Substitutions in a minibinder against MutT

The target is the DNA mismatch repair protein MutT from Sphingobacteriaceae.

Target sequence: MNQEIRILHTAGLVVIKEGKILLAFSGNKKAWYLPGGKIDSGETSHQAIQREIDEELNIKMNPDLLKFYCHITAPAFGEENNLVMEQDCFIYDLTEKIAASNEIDEVGYFDLETYLQEPAQVPGVLTLFAKLEEDGLLKSIFSN

Starting binder sequence: MLDIIEAFLKLSEQGYTNEEIQQGLALYLVLYRIKNGNFTLDEIEKAARKLFPNKDEETLERYIKAGKRAFLLR

The predicted pose of the binder on its target:
């Protein structure tokens, strides 16, 4: 039986403050995700992240401050079978005020130790934490 | 580096559930980056206990088995 992998192309926002990253809670998935979402047909990931953050957090970002950081390939989280996420991640120095929307119940800043205490761990978020640790942008958790 | 799409397909063909693949591959991906690709099967078990501290032992063993299988596919 042939199986098909579906690819979910997304953009995600990396906001680092005081050794933590900004995550948004998804009521539908019952988990904390990197703020962002699917790239629409005809969009670049740079355009998608601006639209998604406006929708999710009510923020009109300065696009000149968006800096491409990395691409993450990881299994998607949830009940959907055979789904892999391809995510372009952008670092942004956030100075704007955040307001959660209907899609996002709340936001919070997490280090890895705090994130691991949540009931669910999203594979892409774990992978991003590891990438940030590898690049020296967050403190090493596994170093000791 | 493991090809995540190919690994997902191979683990699915071997009868692993979607949840097992999601979290088993997450284990592999985290360790790969932290250890710069240089880790052992025993380290997968240790990492699983650190990354999933709130999972019961039966669930944790399912994730470990999938992660070890991913390690062997590389």
């Amino acid at each position: 039986m042939n199986q098909e992998i579906r690819i979910l192309h997304t953009a995600g926002l990396v906001v680092i403050k005081e050794g933590k990253i900004l995550l948004a809670f998804s009521g539908n998935k019952k988990a904390w995700y990197l703020p962002g979402g699917k790239i629409d047909s005809g969009e670049t990931s740079h355009q998608a992240i601006q639209r998604e953050i406006d929708e999710e957090l009510n923020i009109k970002m300065n696009p000149d401050l968006l800096k491409f950081y990395c691409h993450i390939t990881a299994p998607a989280f949830g009940e959907e079978n055979n789904l892999v996420m391809e995510q372009d991640c952008f670092i942004y120095d956030l100075t704007e005020k955040i307001a959660a929307s209907n899609e996002i119940d709340e936001v919070g800043y997490f280090d890895l130790e705090t994130y691991l205490q949540e009931p669910a761990q999203v594979p892409g978020v774990l992978t991003l934490f590891a990438k940030l640790e590898e690049d020296g942008l967050l403190k090493s958790i596994f170093s000791n | 580096m493991l090809d995540i799409i190919e690994a997902f397909l191979k683990l699915s063909e071997q009868g692993y559930t979607n949840e097992e693949i999601q979290q088993g591959l997450a284990l592999y991906l985290v360790l790969y980056r932290i250890k710069n690709g240089n880790f052992t099967l025993d380290e997968i078990e240790k990492a699983a206990r650190k990354l999933f501290p709130n999972k019961d032992e039966e669930t944790l063993e399912r994730y470990i088995k999938a992660g070890k299988r991913a390690f062997l596919l590389r």

All structures and effects described here are predictions from models, and none has been measured in an experiment.

Step 1 makes the substitution Q22V in the binder's second helix, and predicted binding is greatly reduced. Q22 lies against target P75, A76 and F77 and hydrogen bonds to the backbone of A76 and G78. Valine is shorter and cannot make such bonds, which may explain why no reliable complex is modelled. The starting design remains the running best.

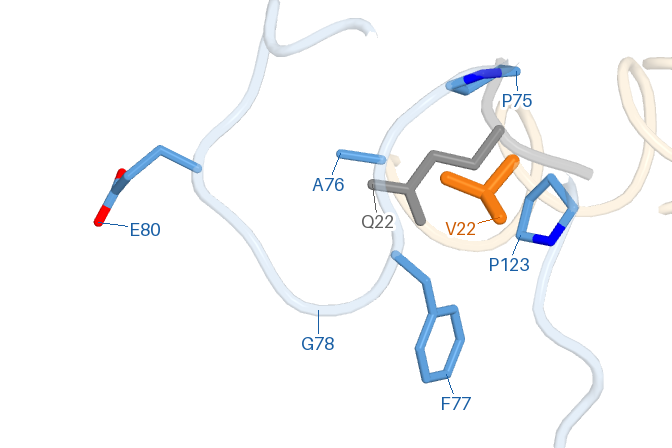
Q22V is shown near target P75 to G78, with the old side chain gray, the new one orange and target residues blue. The close-ups each come from a single predicted structure, whose polar contacts are dashed; only those that persist from model to model count as bonds in the text.

Step 2, L29Y, is predicted to be strongly deleterious. Binder L29, also in the second helix, rests on target A74. The variant has no convincing bound arrangement, perhaps because a rigid ring does not fit where leucine does.

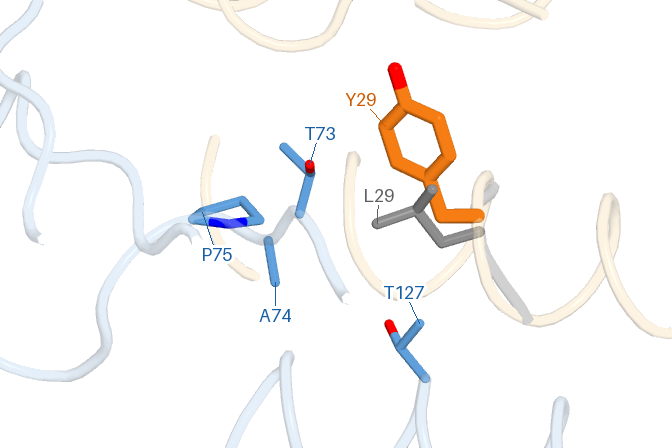
L29Y is shown with target T73, A74, P75 and T127.

Step 3 tries N18L, and predicted affinity falls sharply. Binder N18, early in the second helix, hydrogen bonds to the backbone of target loop residues G78, E80 and N82 and touches N81. Leucine is similar in size but nonpolar, so it would leave those backbone groups unpartnered. The complex can no longer be modelled with confidence.

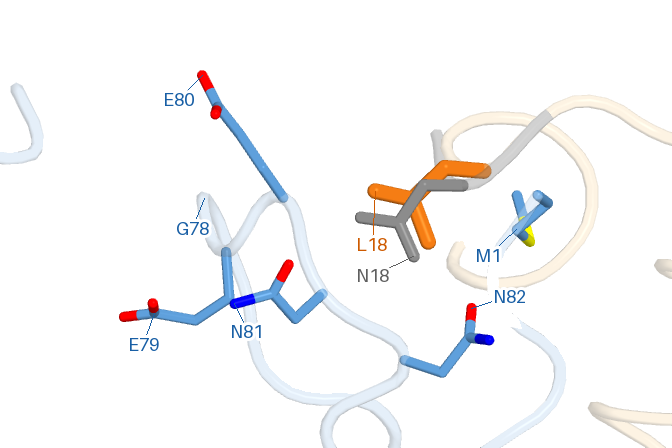
N18L is shown beside the target loop from G78 to N82.

Step 4 combines L9E+E13R+I21V+L25I across the first and second helices, and predicted binding is weaker. Binder position 9 keeps its contact with target I5 but loses Q3. Positions 13 and 21 give up marginal contacts, while I25 still meets target P75. Binder I4 gains contact with target V84, but hydrogen bonds disappear from binder S12 to target Q3 and from binder N18 to target G78 and N82. No single substitution can be blamed, and none is kept.

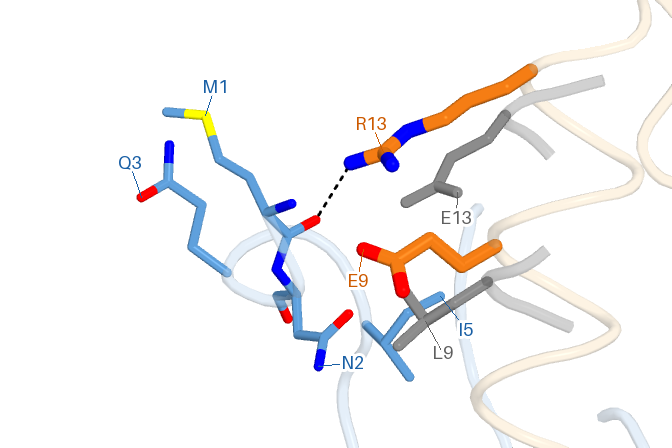
L9E and E13R are shown with target M1, N2, Q3 and I5.

In step 5, N54D greatly reduces predicted binding. Binder N54, in the loop after the third helix, hydrogen bonds to the backbone of target Q117. Aspartate has nearly the same shape but is charged and cannot donate a hydrogen bond, a possible reason that no dependable complex emerges.

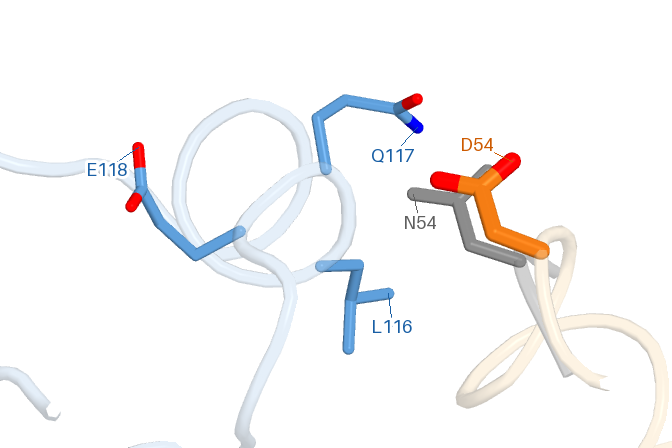
N54D is laid onto the earlier design's pose near target L116, Q117 and E118.

Step 6 returns to binder position 22 with Q22M, which is predicted to be strongly deleterious and leaves the binder's placement uncertain. Methionine has the reach that valine lacks, so length alone seems insufficient. What both lack is the amide that bonds to the backbone of target A76 and G78.

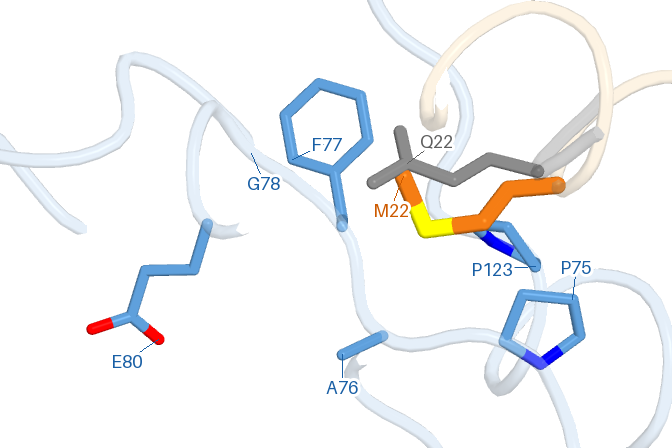
Q22M is laid onto the earlier design's pose near target P75 to G78.

With I4W+I34L+K50V+F52Q in step 7, predicted binding is much weaker. In the running best, binder I4 touches target T73, and binder I34 sits against target A130, E133 and F142. Binder K50 bonds to the backbone of target I141 and lies along F142, while binder F52 only grazes target Q121. Added bulk at position 4 or a lost bond at 50 could matter, but without a trustworthy complex the cause stays open.

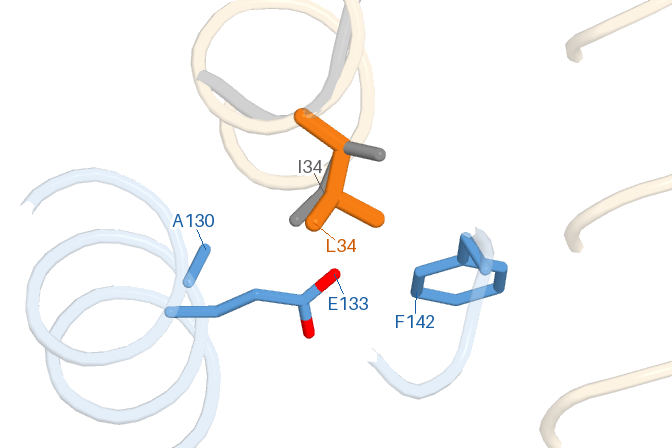
I34L is laid onto the earlier design's pose with target A130, E133 and F142.

Step 8 applies I4Y+Q22L+L51W+F52H, and predicted affinity falls steeply, with no well-defined complex. Large rings replace binder I4, next to target T73, and binder L51, which lies against target L116 and F142. Losing the Q22 amide might be enough, judging from steps 1 and 6, so this says little about the other substitutions.

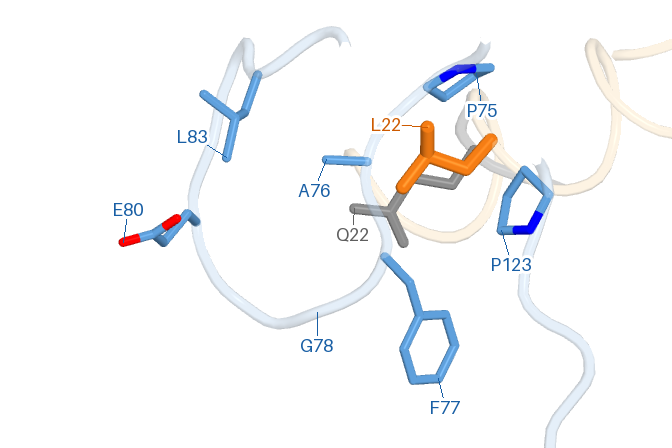
Q22L is laid onto the earlier design's pose near target P75 to G78 and L83.

Step 9, I34F, is predicted to be deleterious. At the end of the binder's second helix, phenylalanine meets the same target residues as isoleucine: A130, E133 and F142. Farther away, binder N18 loses its bond to target N82. The ring may nudge the helix without gaining a new partner, though the contacts do not settle this.

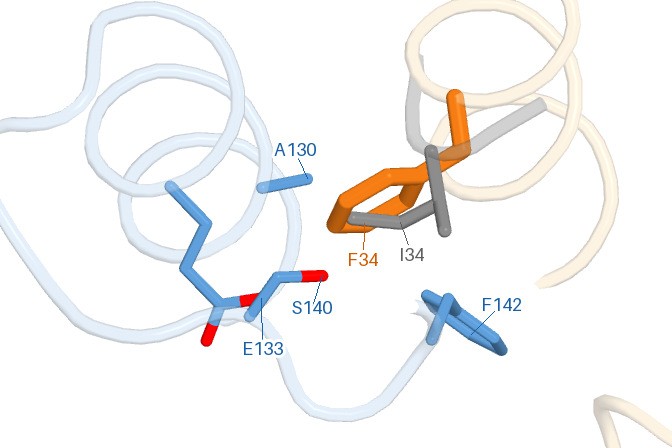
I34F is shown with target A130, E133, S140 and F142.

Step 10 introduces G37K in the loop after the binder's second helix, and predicted binding is improved. Neither glycine nor lysine has a lasting contact with the target, and the only difference at the interface is that binder L9 leaves target Q3. The contacts therefore do not explain the gain. The G37K design becomes the running best.

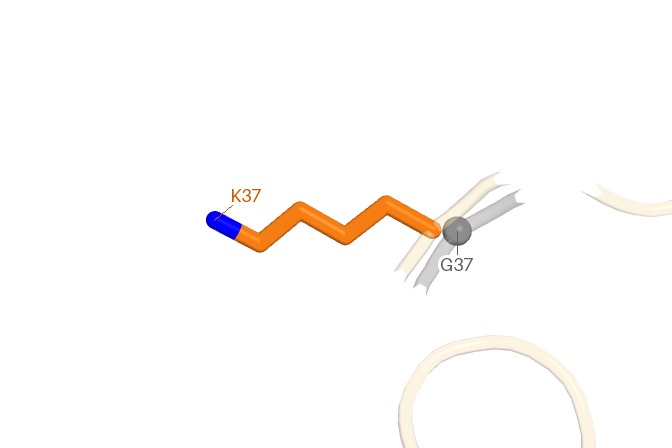
G37K is shown, with no target residue close enough to be drawn.

Step 11 tests R33D, and predicted binding is greatly reduced. Binder R33, in the second helix, lies across target A130 and K131 and forms a salt bridge with E134, although its positive charge is also near that of K131. Aspartate probably covers too little of this target helix and may be repelled by E134. No reliable complex is obtained.

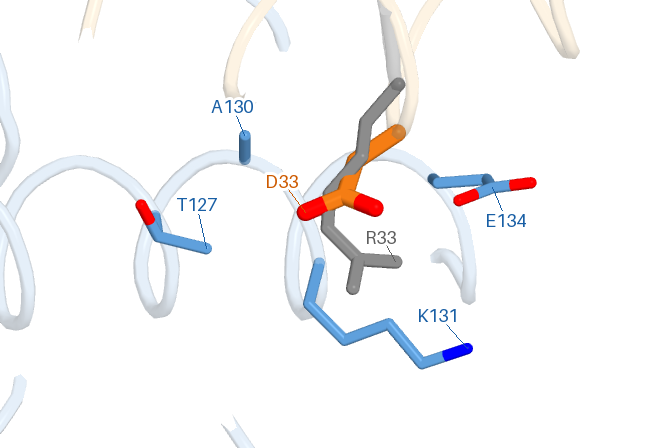
R33D is shown with target T127, A130, K131 and E134.

In step 12, V30W makes predicted binding much weaker. Binder V30 fits among target L126, A130 and F142. Tryptophan keeps F142 but otherwise meets L112, E133 and I141. Hydrogen bonds from binder S12 to target Q3 and from binder N18 to target G78 and E80 are lost, suggesting that the oversized side chain displaces the binder.

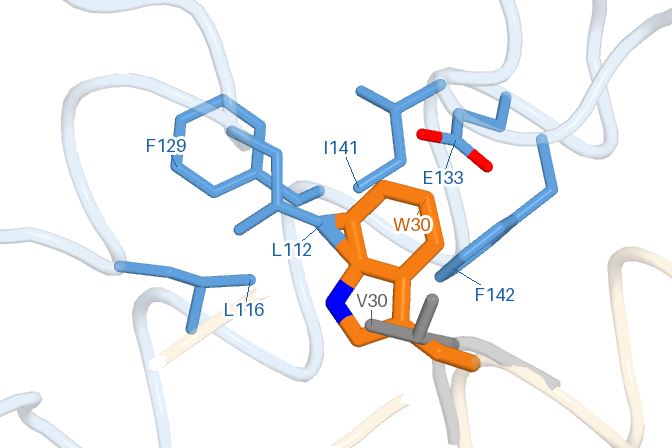
V30W is shown with the old binder laid onto the new pose, near target L112, E133, I141 and F142.

Step 13, N18E, is predicted to be strongly deleterious. Glutamate retains contact with target N81 and a backbone bond to N82, but not the bonds to G78 and E80. Binder Q22 also loses target F77 and G78, and binder F8 loses target P75. A longer, charged side chain appears to unsettle the fit around this loop.

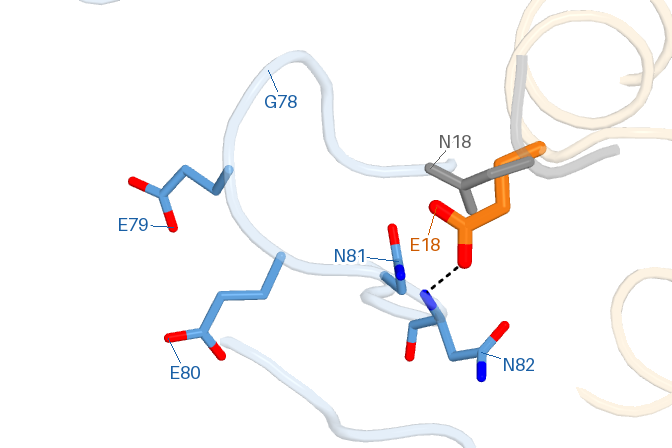
N18E is shown beside target G78 to N82.

Step 14 makes R33S, and predicted affinity falls sharply, again without a credible complex. Serine carries no charge, so repulsion from target E134 cannot be the general explanation at this position. Both serine and aspartate are short, and both would give up the salt bridge and much of the coverage of target A130 and K131.

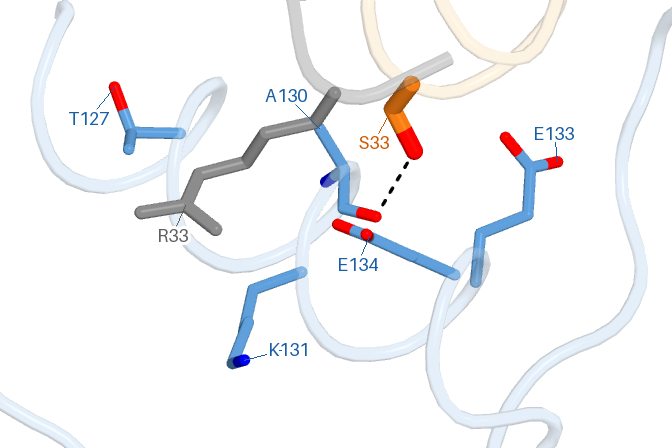
R33S is shown with target T127, A130, K131, E133 and E134.

With L9K in step 15, predicted binding is essentially unchanged. Lysine touches target I5 just as leucine does, presumably through its hydrocarbon stem, so this position in the binder's first helix seems tolerant. The running best keeps L9.

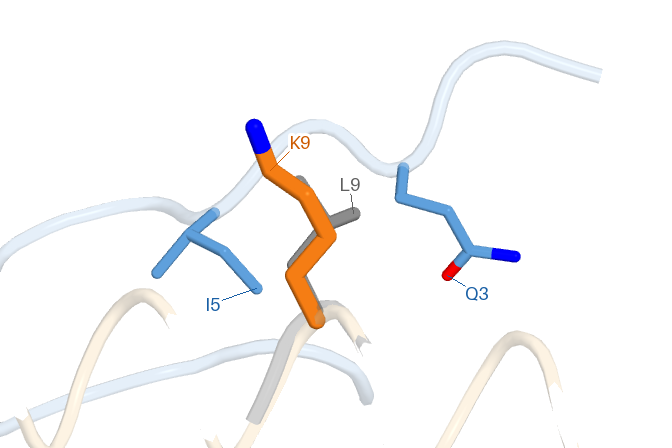
L9K is shown with target Q3 and I5.

Step 16 tries N18D, and predicted binding is far weaker. Aspartate still touches target N81, but the backbone bonds to G78, E80 and N82 all vanish. Because the shape hardly changes, the comparison points to the asparagine amide. Leucine, glutamate and aspartate all lack its ability to donate hydrogen bonds.

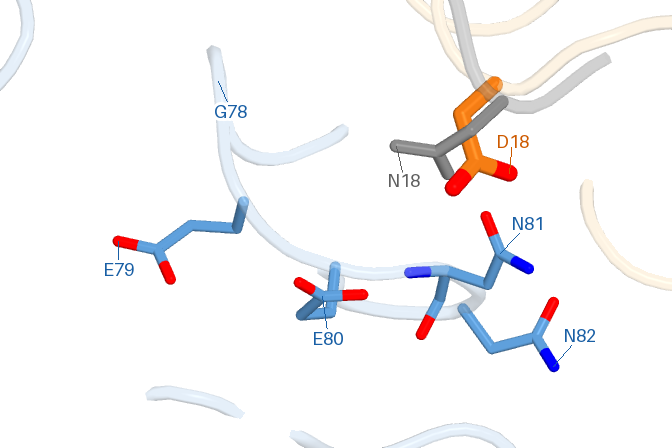
N18D is shown beside target G78 to N82.

Step 17, R33Y, is predicted to be beneficial. Tyrosine lies across target T127, A130, K131 and E134, giving up the salt bridge but also removing the positive charge next to K131. Binder I4 gains target A74 and binder L29 gains target T127, while binder S12 loses its bond to target Q3. Read alongside aspartate and serine, this suggests that covering the target helix matters more than pairing charges. R33Y joins G37K in the running best.

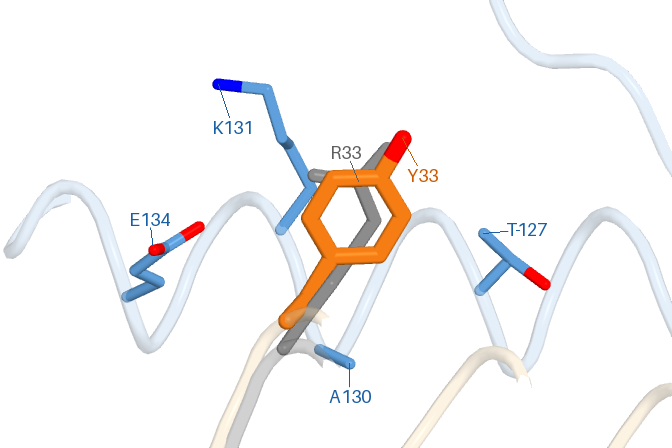
R33Y is shown with target T127, A130, K131 and E134.

Step 18 changes the binder's first helix with I5V+A7G+F8Y+L9Q, and predicted affinity rises. Binder V5 keeps the contacts with target I5, I7 and V84, while G7, like alanine, has no stable contact. Binder Y8 preserves phenylalanine's contacts with target I5, P75, N82 and V84 and adds a hydrogen bond to the N82 backbone, as binder N18 loses its own bond there. Binder Q9 touches target I5 but not Q3. Elsewhere, binder I4 gains target V84, and binder K50 and N54 gain bonds to target I141 and Q117, respectively. The new hydroxyl is a plausible contributor, but its effect is not isolated. The whole set is carried forward.

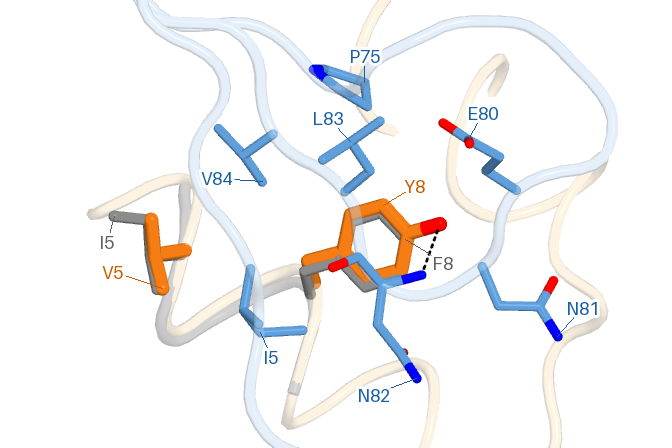
F8Y and I5V are shown with target I5, P75 and E80 to V84.

Step 19 applies Y8Q+Q9R+Q22N+Y33F, and predicted binding is greatly reduced, with no reliable complex. Binder position 8 loses the ring that lies on target P75 and V84, position 9 gains a charge near target I5, and position 33 loses its hydroxyl. Position 22 keeps an amide, but on a shorter side chain that may not reach target A76 and G78. These effects cannot be separated, and the running best stands.

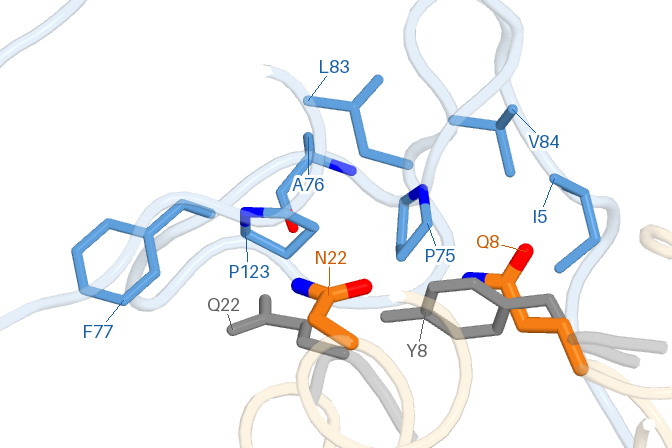
Q22N and Y8Q are laid onto the earlier design's pose near target I5, P75, A76, F77 and V84.

The best design overall is the one from step 18. It carries I5V+A7G+F8Y+L9Q+R33Y+G37K, and its predicted binding is much stronger than that of the starting design, with a confidently modelled interface.

Final binder sequence: MLDIVEGYQKLSEQGYTNEEIQQGLALYLVLYYIKNKNFTLDEIEKAARKLFPNKDEETLERYIKAGKRAFLLR

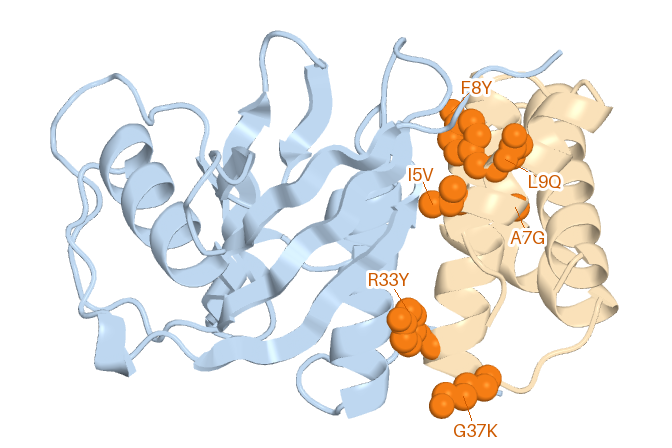
The whole final complex is shown with the target pale blue, the binder pale orange and the side chains that differ from the start as orange spheres.

Against this target, the predictions favor neutral amides that hydrogen bond to exposed backbone: binder N18 and Q22 along target A76 to E80, and binder N54 near target Q117. They favor compact aliphatic side chains at binder positions 29, 30 and 34, against target A74, L126, A130 and F142, and tyrosine at 33 across target T127, A130 and K131. The best design also covers target I5, P75 and V84 with its first helix, including Y8, and reaches target I141 and F142 through K50 and L51, although these positions were changed only in combinations. Binder position 9 appears permissive, and lysine at 37 is favored for reasons the contacts do not reveal. The changes to avoid are nonpolar replacements at 18 or 22, acidic ones at 18 or 54, aromatic rings at 29, 30 or 34, and short side chains at 33.